# A nanobody against an archaeal tRNA intron endonuclease domain

A tryptophan in a loop, neighboured by lysines and an isoleucine, marks one side of this binding site. Beside it run short strands that lead into a turn of acidic residues. The target is a tRNA intron endonuclease catalytic domain-containing protein from Candidatus Marsarchaeota, and the binder is a 124-residue nanobody.

Target sequence: MSSTLKDFWSIYSIYADLTDQGKKVAYDDELGCILQIKGEKRGYVPLSYDRPLTLKALVEKAKKLEELGWIAVLAIVDEHGTVTYYSVNTRPPSLELLN

Starting nanobody: QVQLVESGGGSVQAGGSLRLSCAASGSTSSIKLMAWFRQAPGKGREGVAVISDGTDYGDAVKGRFTISQDNAKNTLYLQMNSLKPEDTAMYYCAASSAILFDLKDWGDPLFKYWGQGTQVTVSS

Backbone model:
Amino acid sequence: MSSTLKDFWSIYSIYADLTDQGKKVAYDDELGCILQIKGEKRGYVPLSYDRPLTLKALVEKAKKLEELGWIAVLAIVDEHGTVTYYSVNTRPPSLELLN
Amino acid sequence: QVQLVESGGGSVQAGGSLRLSCAASGSTSSIKLMAWFRQAPGKGREGVAVISDGTDYGDAVKGRFTISQDNAKNTLYLQMNSLKPEDTAMYYCAASSAILFDLKDWGDPLFKYWGQGTQVTVSS
Repeated sequence: MSSTLKDFWSIYSIYADLTDQGKKVAYDDELGCILQIKGEKRGYVPLSYDRPLTLKALVEKAKKLEELGWIAVLAIVDEHGTVTYYSVNTRPPSLELLN
Repeated sequence: QVQLVESGGGSVQAGGSLRLSCAASGSTSSIKLMAWFRQAPGKGREGVAVISDGTDYGDAVKGRFTISQDNAKNTLYLQMNSLKPEDTAMYYCAASSAILFDLKDWGDPLFKYWGQGTQVTVSS
């Protein structure tokens, strides 16, 4: 298993936050993303506050999601389990905070 | 990459039975869910049945259709009994690497691998 305890914790934190918002989600192990099943087709890329993520890896993940019809969203989980969401732009690479 | 090939479709009179098969090949170890969907002409694609550790069914087919799989052969089945003209549709095999906390939340957006479809026609 390539996931650490913090990887599981970050995925659960995002799941809990999205379900508290009334959203239906699933975790796709092949994509490494949480997928919003109804409404907007958002794919959430999890990132724990204490784990590195290269810009190349993020952009590649975002492009994969977009090819599959998902809107790519970076979800950052802080040390308290609070999740902050950013839309991912791939051309040029940039992040925009979601409300 | 996963390839899915359906078979077993055909024409049958109302009240009859058919069994559909779907052979999966390629990187099948990543598959967590398998399902059957159907689409009648001029209508949207609808979920028929899904299987993982458990099963779920669309309301229109519950009690008449049974989904099953043979993991050793990477084959998905749909046993269709008591067929009705409204079951006439193109039937699609689909696969997903998604993990659901509640299987009842399954749906079309989760499935990224699709077969070509097999036609089922039920005459009155």

Every structure and outcome here is computed from models of the interface, not measured. Numbering is sequential along each chain, with no antibody scheme.

The starting nanobody meets the target mostly through its CDR3 loop, which reaches from the acidic Asp28, Asp29 and Glu30 across the strands to Trp70. Each mutant is built on the running best and compared with it. All mutations are in the nanobody, and in CDR3 unless noted.

## Ser97Arg

How would you characterise the impact of Ser97Arg on the bound state?

Prediction: The bound state is destabilised. Ser97 hydrogen-bonds to the target's Asp28 and Glu30 and pairs backbone to backbone with Asp29. Arginine complements their charge, yet the mutant has no reliable modelled placement. The long side chain probably cannot fit where serine does.

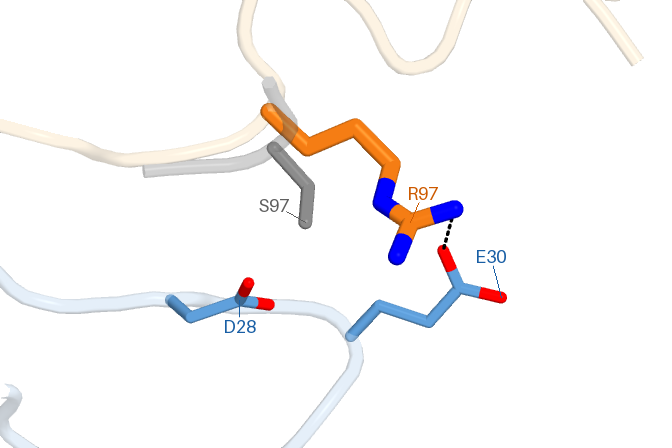
Ser97Arg beside the target's Asp28 and Glu30, with the old side chain gray, the new one orange and target residues blue. Each close-up shows one of several predicted models, with close polar atoms joined by dashes; the text counts only contacts that most of the models share.

## Phe101Tyr

Statement: Phe101Tyr would impair recognition of the target. True?

Prediction: Not true; recognition stays about steady. Phe101 rests against the target's helical Tyr15, which tyrosine only grazes. Elsewhere, the binder's Asp105 gains a salt bridge to the target's Lys24, perhaps offsetting the loss. The starting design remains the running best.

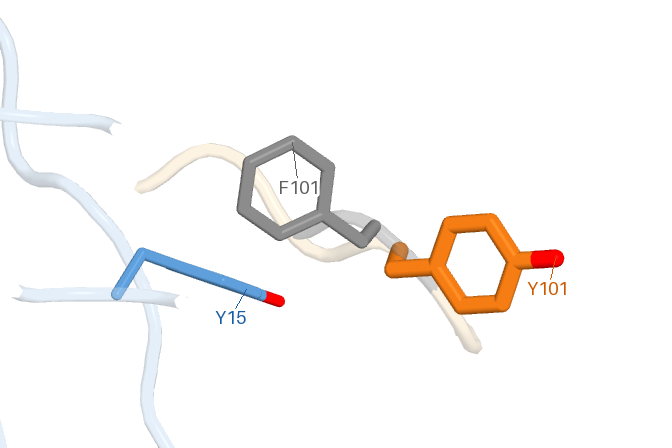
Phe101Tyr near the target's Tyr15.

## Ile99Pro and Leu110Tyr

What is the expected effect of Ile99Pro with Leu110Tyr on binding?

Prediction: The pair is expected to diminish binding. Ile99 makes a backbone hydrogen bond with the target's Tyr27, and Leu110 lies on its hydrophobic Ala26, Leu35 and Ile37. The mutant finds no dependable position. Proline lacks an amide hydrogen and tyrosine is bulkier than leucine, so either could be responsible.

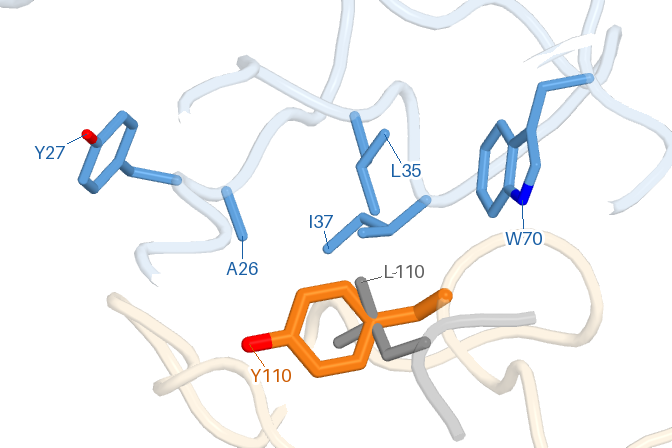
Leu110Tyr among the target's Ala26, Tyr27, Leu35, Ile37 and Trp70.

## Ala98Pro

What does Ala98Pro do to the bound state?

Prediction: It destabilises it. Ala98 only brushes the target's Ala26, Tyr27 and Asp28, but with proline the binder's placement becomes uncertain. Both neighbours of Ala98 pair with the target's backbone, and a rigid ring between them plausibly disrupts that geometry.

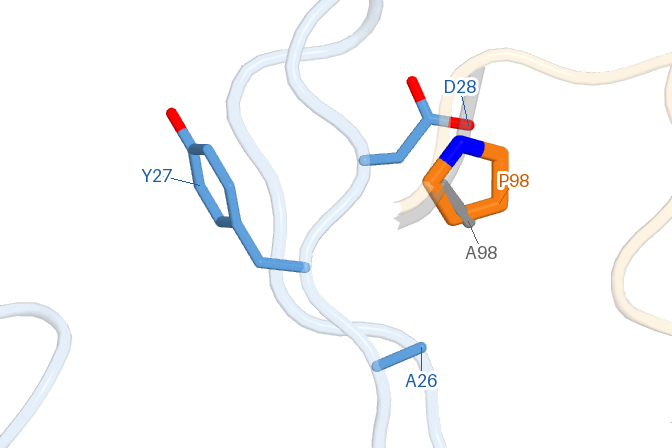
Ala98Pro, laid onto the earlier design's pose, beside the target's Ala26, Tyr27 and Asp28.

## Pro109Glu

Statement: Pro109Glu would impair recognition of the target. True?

Prediction: Not true; recognition improves. Pro109 leans on the target's Lys41 and Trp70. Glutamate keeps both contacts, adds Ile37 and hydrogen-bonds to the backbone of Lys38, while the binder's Phe101 picks up the target's Val25. A longer, polar side chain apparently reaches backbone groups that proline cannot. This mutant becomes the running best.

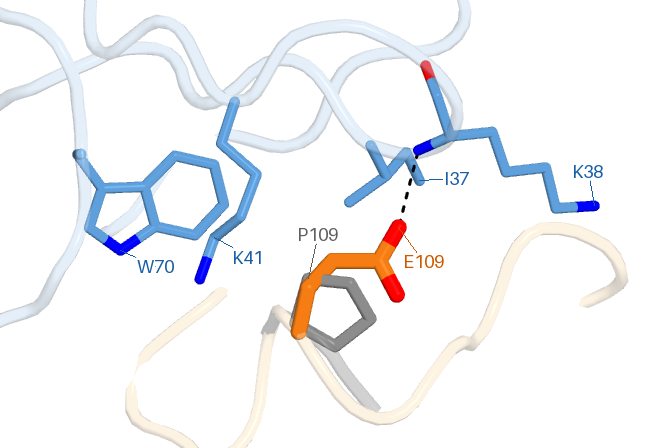
Pro109Glu with the target's Ile37, Lys38, Lys41 and Trp70.

## Lys112Arg

In short, how is Lys112Arg expected to affect binding?

Prediction: It is expected to enhance binding. Lys112 forms salt bridges with the target's Asp28 and Glu30. Arginine preserves both and also settles against Leu68, although the binder's Glu109 loses its packing on the target's Lys41. The broad guanidinium group seems to add contact surface while keeping the charge. The mutation is carried forward.

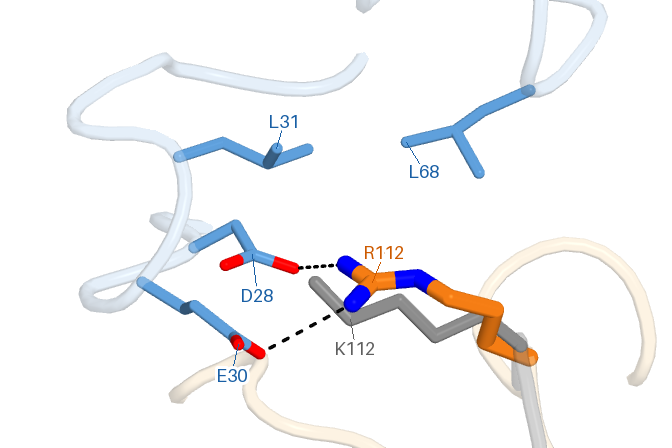
Lys112Arg with the target's Asp28, Glu30, Leu31 and Leu68.

## Ser96Gly and Trp106Tyr

How would you characterise the impact of Ser96Gly with Trp106Tyr on the bound state?

Prediction: The bound state is destabilised. Neither serine nor glycine at 96 has a lasting contact with the target. Trp106 makes a backbone hydrogen bond to the target's Lys38, whereas tyrosine holds no steady contact. The binder's Arg112 also loses its salt bridge to the target's Asp28. Either mutation might alter the shape of CDR3.

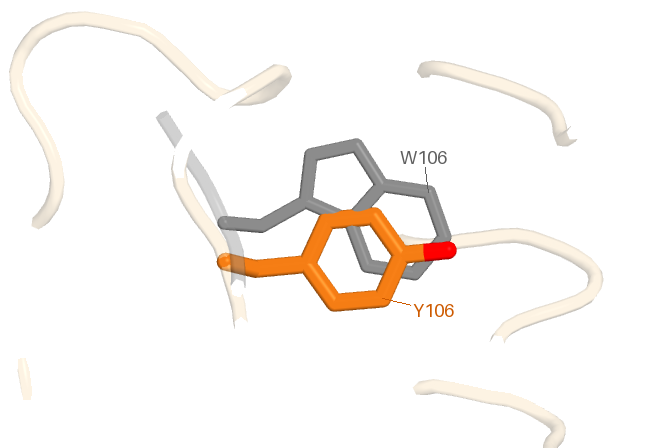
Trp106Tyr, with no target residue close enough to be drawn.

## Phe101Pro

Statement: Phe101Pro would impair recognition of the target. True?

Prediction: Not true; recognition holds roughly steady. Phe101 now contacts the target's Tyr15 and Tyr27, and proline keeps only Tyr15. Together with the tyrosine mutant, this suggests that the position accepts quite different rings. The running best keeps phenylalanine.

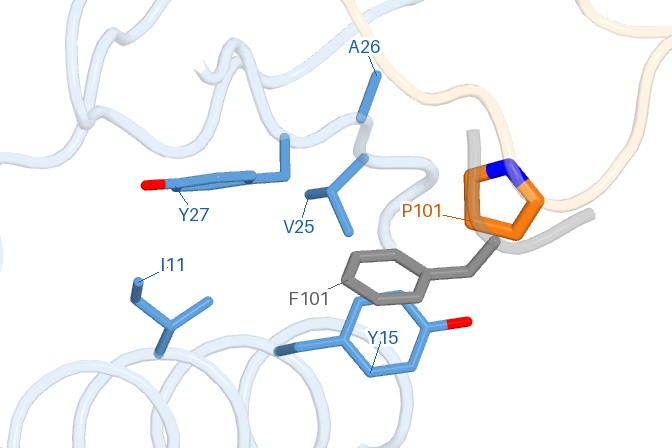
Phe101Pro near the target's Ile11, Tyr15, Val25, Ala26 and Tyr27.

## Ser97Arg and Phe101Leu

What effect on binding is expected from Ser97Arg with Phe101Leu?

Prediction: Binding is expected to diminish greatly. The parent has Ser97 bonded to the target's acidic turn and Phe101 against its Tyr15 and Tyr27, but the mutant cannot be placed with confidence. Ser97Arg is unfavourable alone, making it the likelier cause, though leucine's share is unknown.

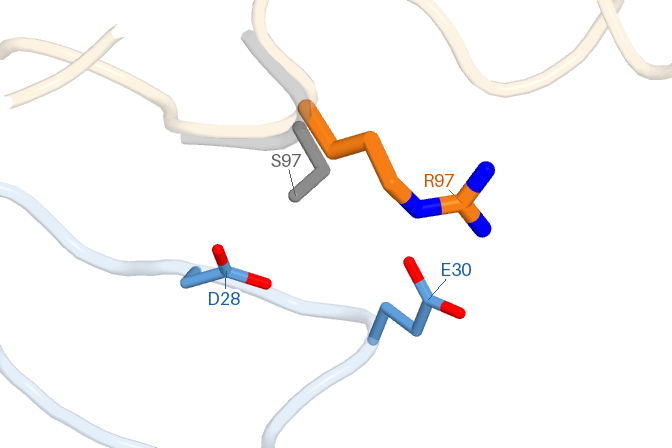
Ser97Arg next to the target's Asp28 and Glu30.

## Ser97Gly and Leu110Asp

How does the bound state respond to Ser97Gly with Leu110Asp?

Prediction: It is strongly destabilised, and no trustworthy arrangement emerges. Glycine removes the hydroxyl that serine offers the target's Asp28 and Glu30. Aspartate puts a charge where leucine covers the target's Ala26, Leu35 and Ile37. Both look costly, and their effects cannot be separated.

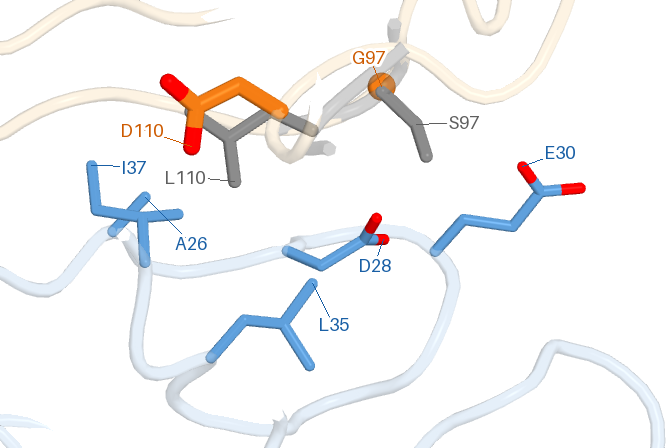
Leu110Asp and Ser97Gly, laid onto the earlier design's pose, with the target's Ala26, Asp28, Glu30, Leu35 and Ile37.

## Ser30Ile and Tyr113Arg

Statement: Ser30Ile with Tyr113Arg would impair recognition of the target. True?

Prediction: Not true; recognition improves. In CDR1, serine and isoleucine at 30 both just skim the target's Glu30. Tyr113 also makes little contact with that glutamate in the parent, whereas arginine forms a salt bridge to it. The new charge pair is a plausible explanation, but neither mutation is tested alone. Both join the running best.

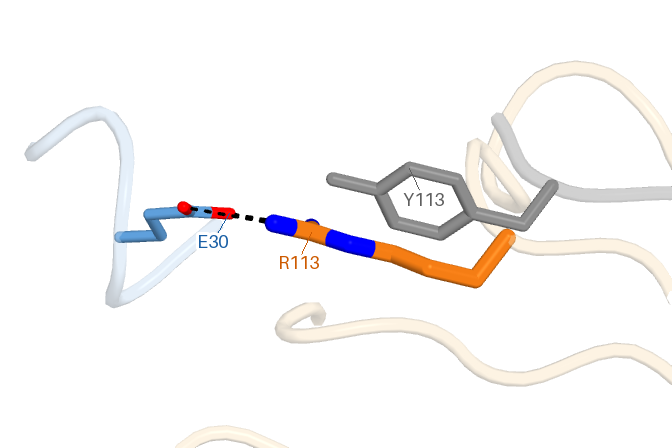
Tyr113Arg beside the target's Glu30.

## Arg112Asn

What is the expected effect of Arg112Asn on binding?

Prediction: It is expected to diminish binding. Arg112 forms salt bridges with the target's Asp28 and Glu30 and lies against Leu31 and Leu68. Asparagine retains only a faint touch on Leu68, and the binder's Leu110 loses the target's Leu35. A short, neutral side chain appears to lack both the reach and the charge suited to this spot.

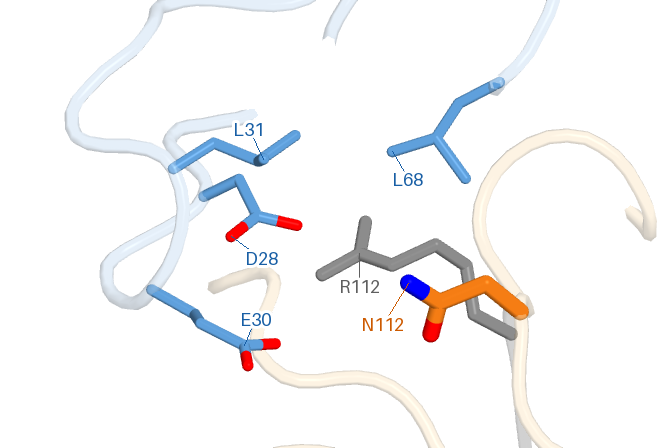
Arg112Asn with the target's Asp28, Glu30, Leu31 and Leu68.

## Ala98Arg and Asp105Val

How would you characterise the impact of Ala98Arg with Asp105Val on the bound state?

Prediction: The bound state is severely destabilised, leaving the binder's position unresolved. Ala98 lightly touches the target's Ala26, Tyr27 and Asp28, where arginine may be too large. Asp105 packs against the target's Lys24 and forms a salt bridge that valine cannot make. Either change could account for the loss.

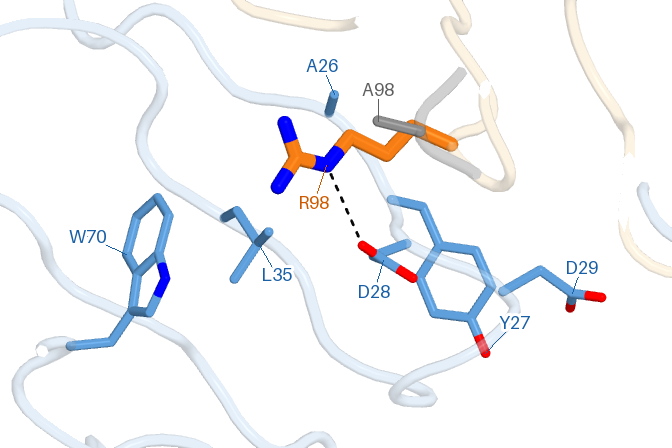
Ala98Arg among the target's Ala26, Tyr27, Asp28, Asp29, Leu35 and Trp70.

## Glu109Gln

Statement: Glu109Gln would impair recognition of the target. True?

Prediction: Not true; recognition improves. Glu109 contacts the target's Ile37 and Trp70 and hydrogen-bonds to the Lys38 backbone. Glutamine instead bonds to the backbone of Gln36 and Ile37, and packs against Ile37, Lys38, Lys41 and Trp70. Its amide can donate as well as accept hydrogen bonds, which probably suits this exposed backbone.

Elsewhere, the binder's Ile99 gains the target's Asp29 and Phe101 gains Ile11 and Val25, while Leu100 loses Ala26. This mutant becomes the running best.

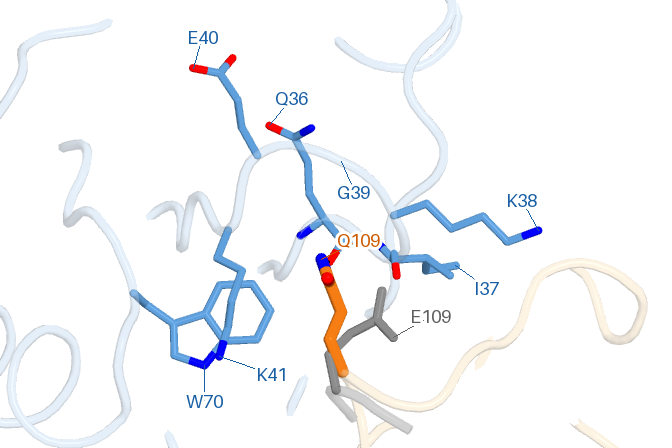
Glu109Gln with the target's Gln36, Ile37, Lys38, Gly39, Glu40, Lys41 and Trp70.

## Ser97Leu

Briefly, what is Ser97Leu expected to do to binding?

Prediction: It is expected to diminish binding sharply. Serine's hydrogen bonds to the target's Asp28, Asp29 and Glu30 give way to a model with no convincing placement. Leucine is larger than serine, as arginine is, and has no polar tip. The acidic turn seems to favour a small hydrogen-bond donor.

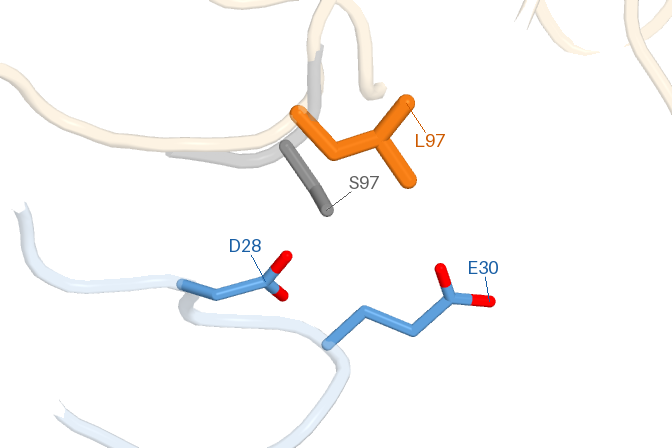
Ser97Leu beside the target's Asp28 and Glu30.

## Trp106Met

What is the impact of Trp106Met on the bound state?

Prediction: The bound state is strongly destabilised. Trp106 now only grazes the target's Ile37 and Lys38, and methionine grazes just Ile37, too small a difference to explain the result. However, the binder's Ile99 loses the target's Asp29, and Phe101 loses Ile11 and Val25. The tryptophan may support the conformation of CDR3.

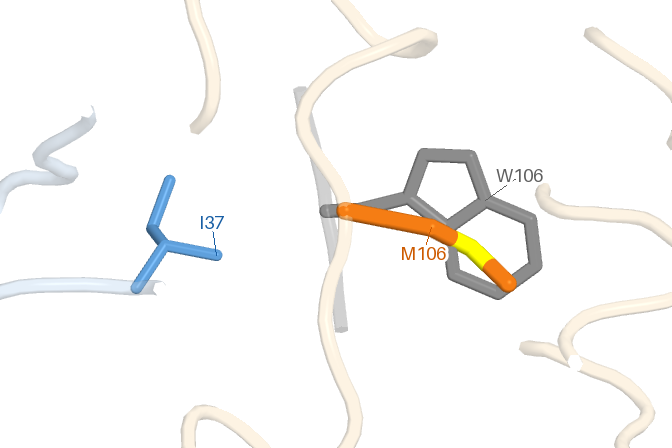
Trp106Met near the target's Ile37.

## Ala98Tyr and Trp106Phe

Statement: Ala98Tyr with Trp106Phe would impair recognition of the target. True?

Prediction: True; recognition is badly impaired, and the mutant has no settled position. Both original residues touch the target only lightly, Ala98 at Ala26, Tyr27 and Asp28, and Trp106 at Ile37 and Lys38. Tyrosine may crowd the strand, or phenylalanine may support the loop less well than tryptophan.

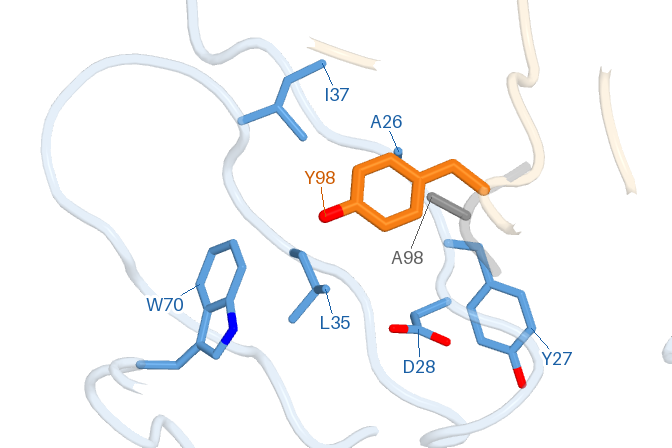
Ala98Tyr among the target's Ala26, Tyr27, Asp28, Leu35, Ile37 and Trp70.

## Gln109Pro

What is the expected effect of Gln109Pro on binding?

Prediction: It is expected to diminish binding greatly. Restoring proline removes the hydrogen bonds to the target's Gln36 and Ile37 backbone and leaves only the packing on Trp70. The binder's Leu100 regains the target's Ala26, but Ile99 and Phe101 shed the contacts that arrived with glutamine. Position 109 thus appears to influence how the rest of the loop sits.

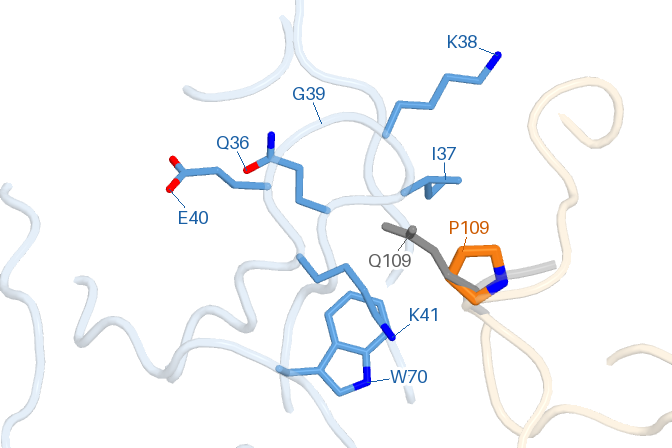
Gln109Pro with the target's Gln36, Ile37, Lys38, Gly39, Glu40, Lys41 and Trp70.

## Ser97Arg

How would you characterise the impact of Ser97Arg on the bound state of the current running best?

Prediction: The bound state is severely destabilised. Serine still bonds to the target's Asp28, Asp29 and Glu30, and arginine again leaves the binder without a reliable placement. The gains elsewhere do not compensate, consistent with a size limit at this position.

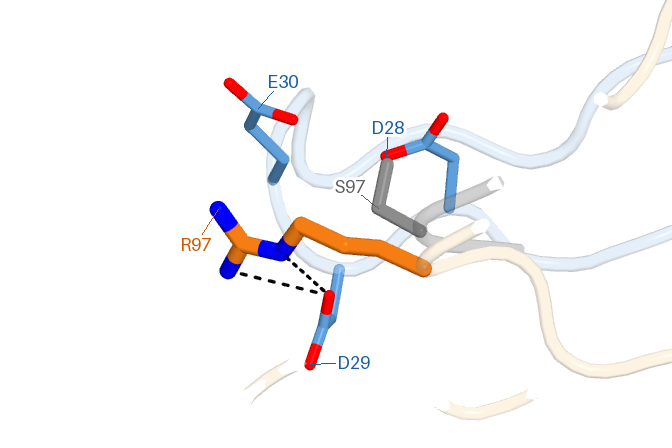
Ser97Arg with the target's Asp28, Asp29 and Glu30.

## What this target wants from a binder

The best design overall is the Glu109Gln mutant, which differs from the start by Ser30Ile, Pro109Gln, Lys112Arg and Tyr113Arg. It is predicted to bind far better than the starting nanobody, with a confidently modelled interface.

Final nanobody: QVQLVESGGGSVQAGGSLRLSCAASGSTSIIKLMAWFRQAPGKGREGVAVISDGTDYGDAVKGRFTISQDNAKNTLYLQMNSLKPEDTAMYYCAASSAILFDLKDWGDQLFRRWGQGTQVTVSS

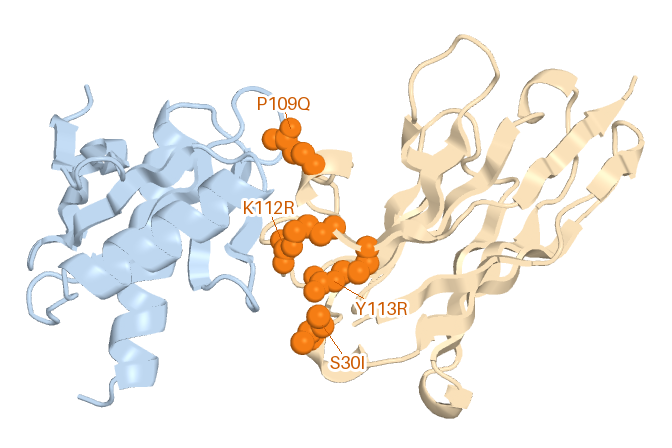
The whole final complex, with the target pale blue, the binder pale orange and side chains that differ from the start as orange spheres.

At the target's acidic turn, the predictions favour a small serine at binder position 97, with positive charge supplied from further along the loop. Arginine at 112 reaches the target's Asp28 and Glu30 and its nearby leucines. Arginine at 113 adds a salt bridge to Glu30, though its benefit is seen only alongside Ser30Ile.

Beside the target's Trp70, the predictions favour glutamine at binder position 109 over glutamate, and glutamate over proline. They also support keeping Ala98 and Trp106, despite their light contacts. Position 101 is more tolerant, accepting tyrosine or proline in the backgrounds tested.

The modelled interface also rests on the binder's Ile99 pairing with the Tyr27 backbone, Leu110 covering the hydrophobic patch and Asp105 meeting Lys24, although none of these is mutated alone. The predictions advise against bulk at 97, proline at 98 or 109, methionine at 106 and a short, neutral residue at 112.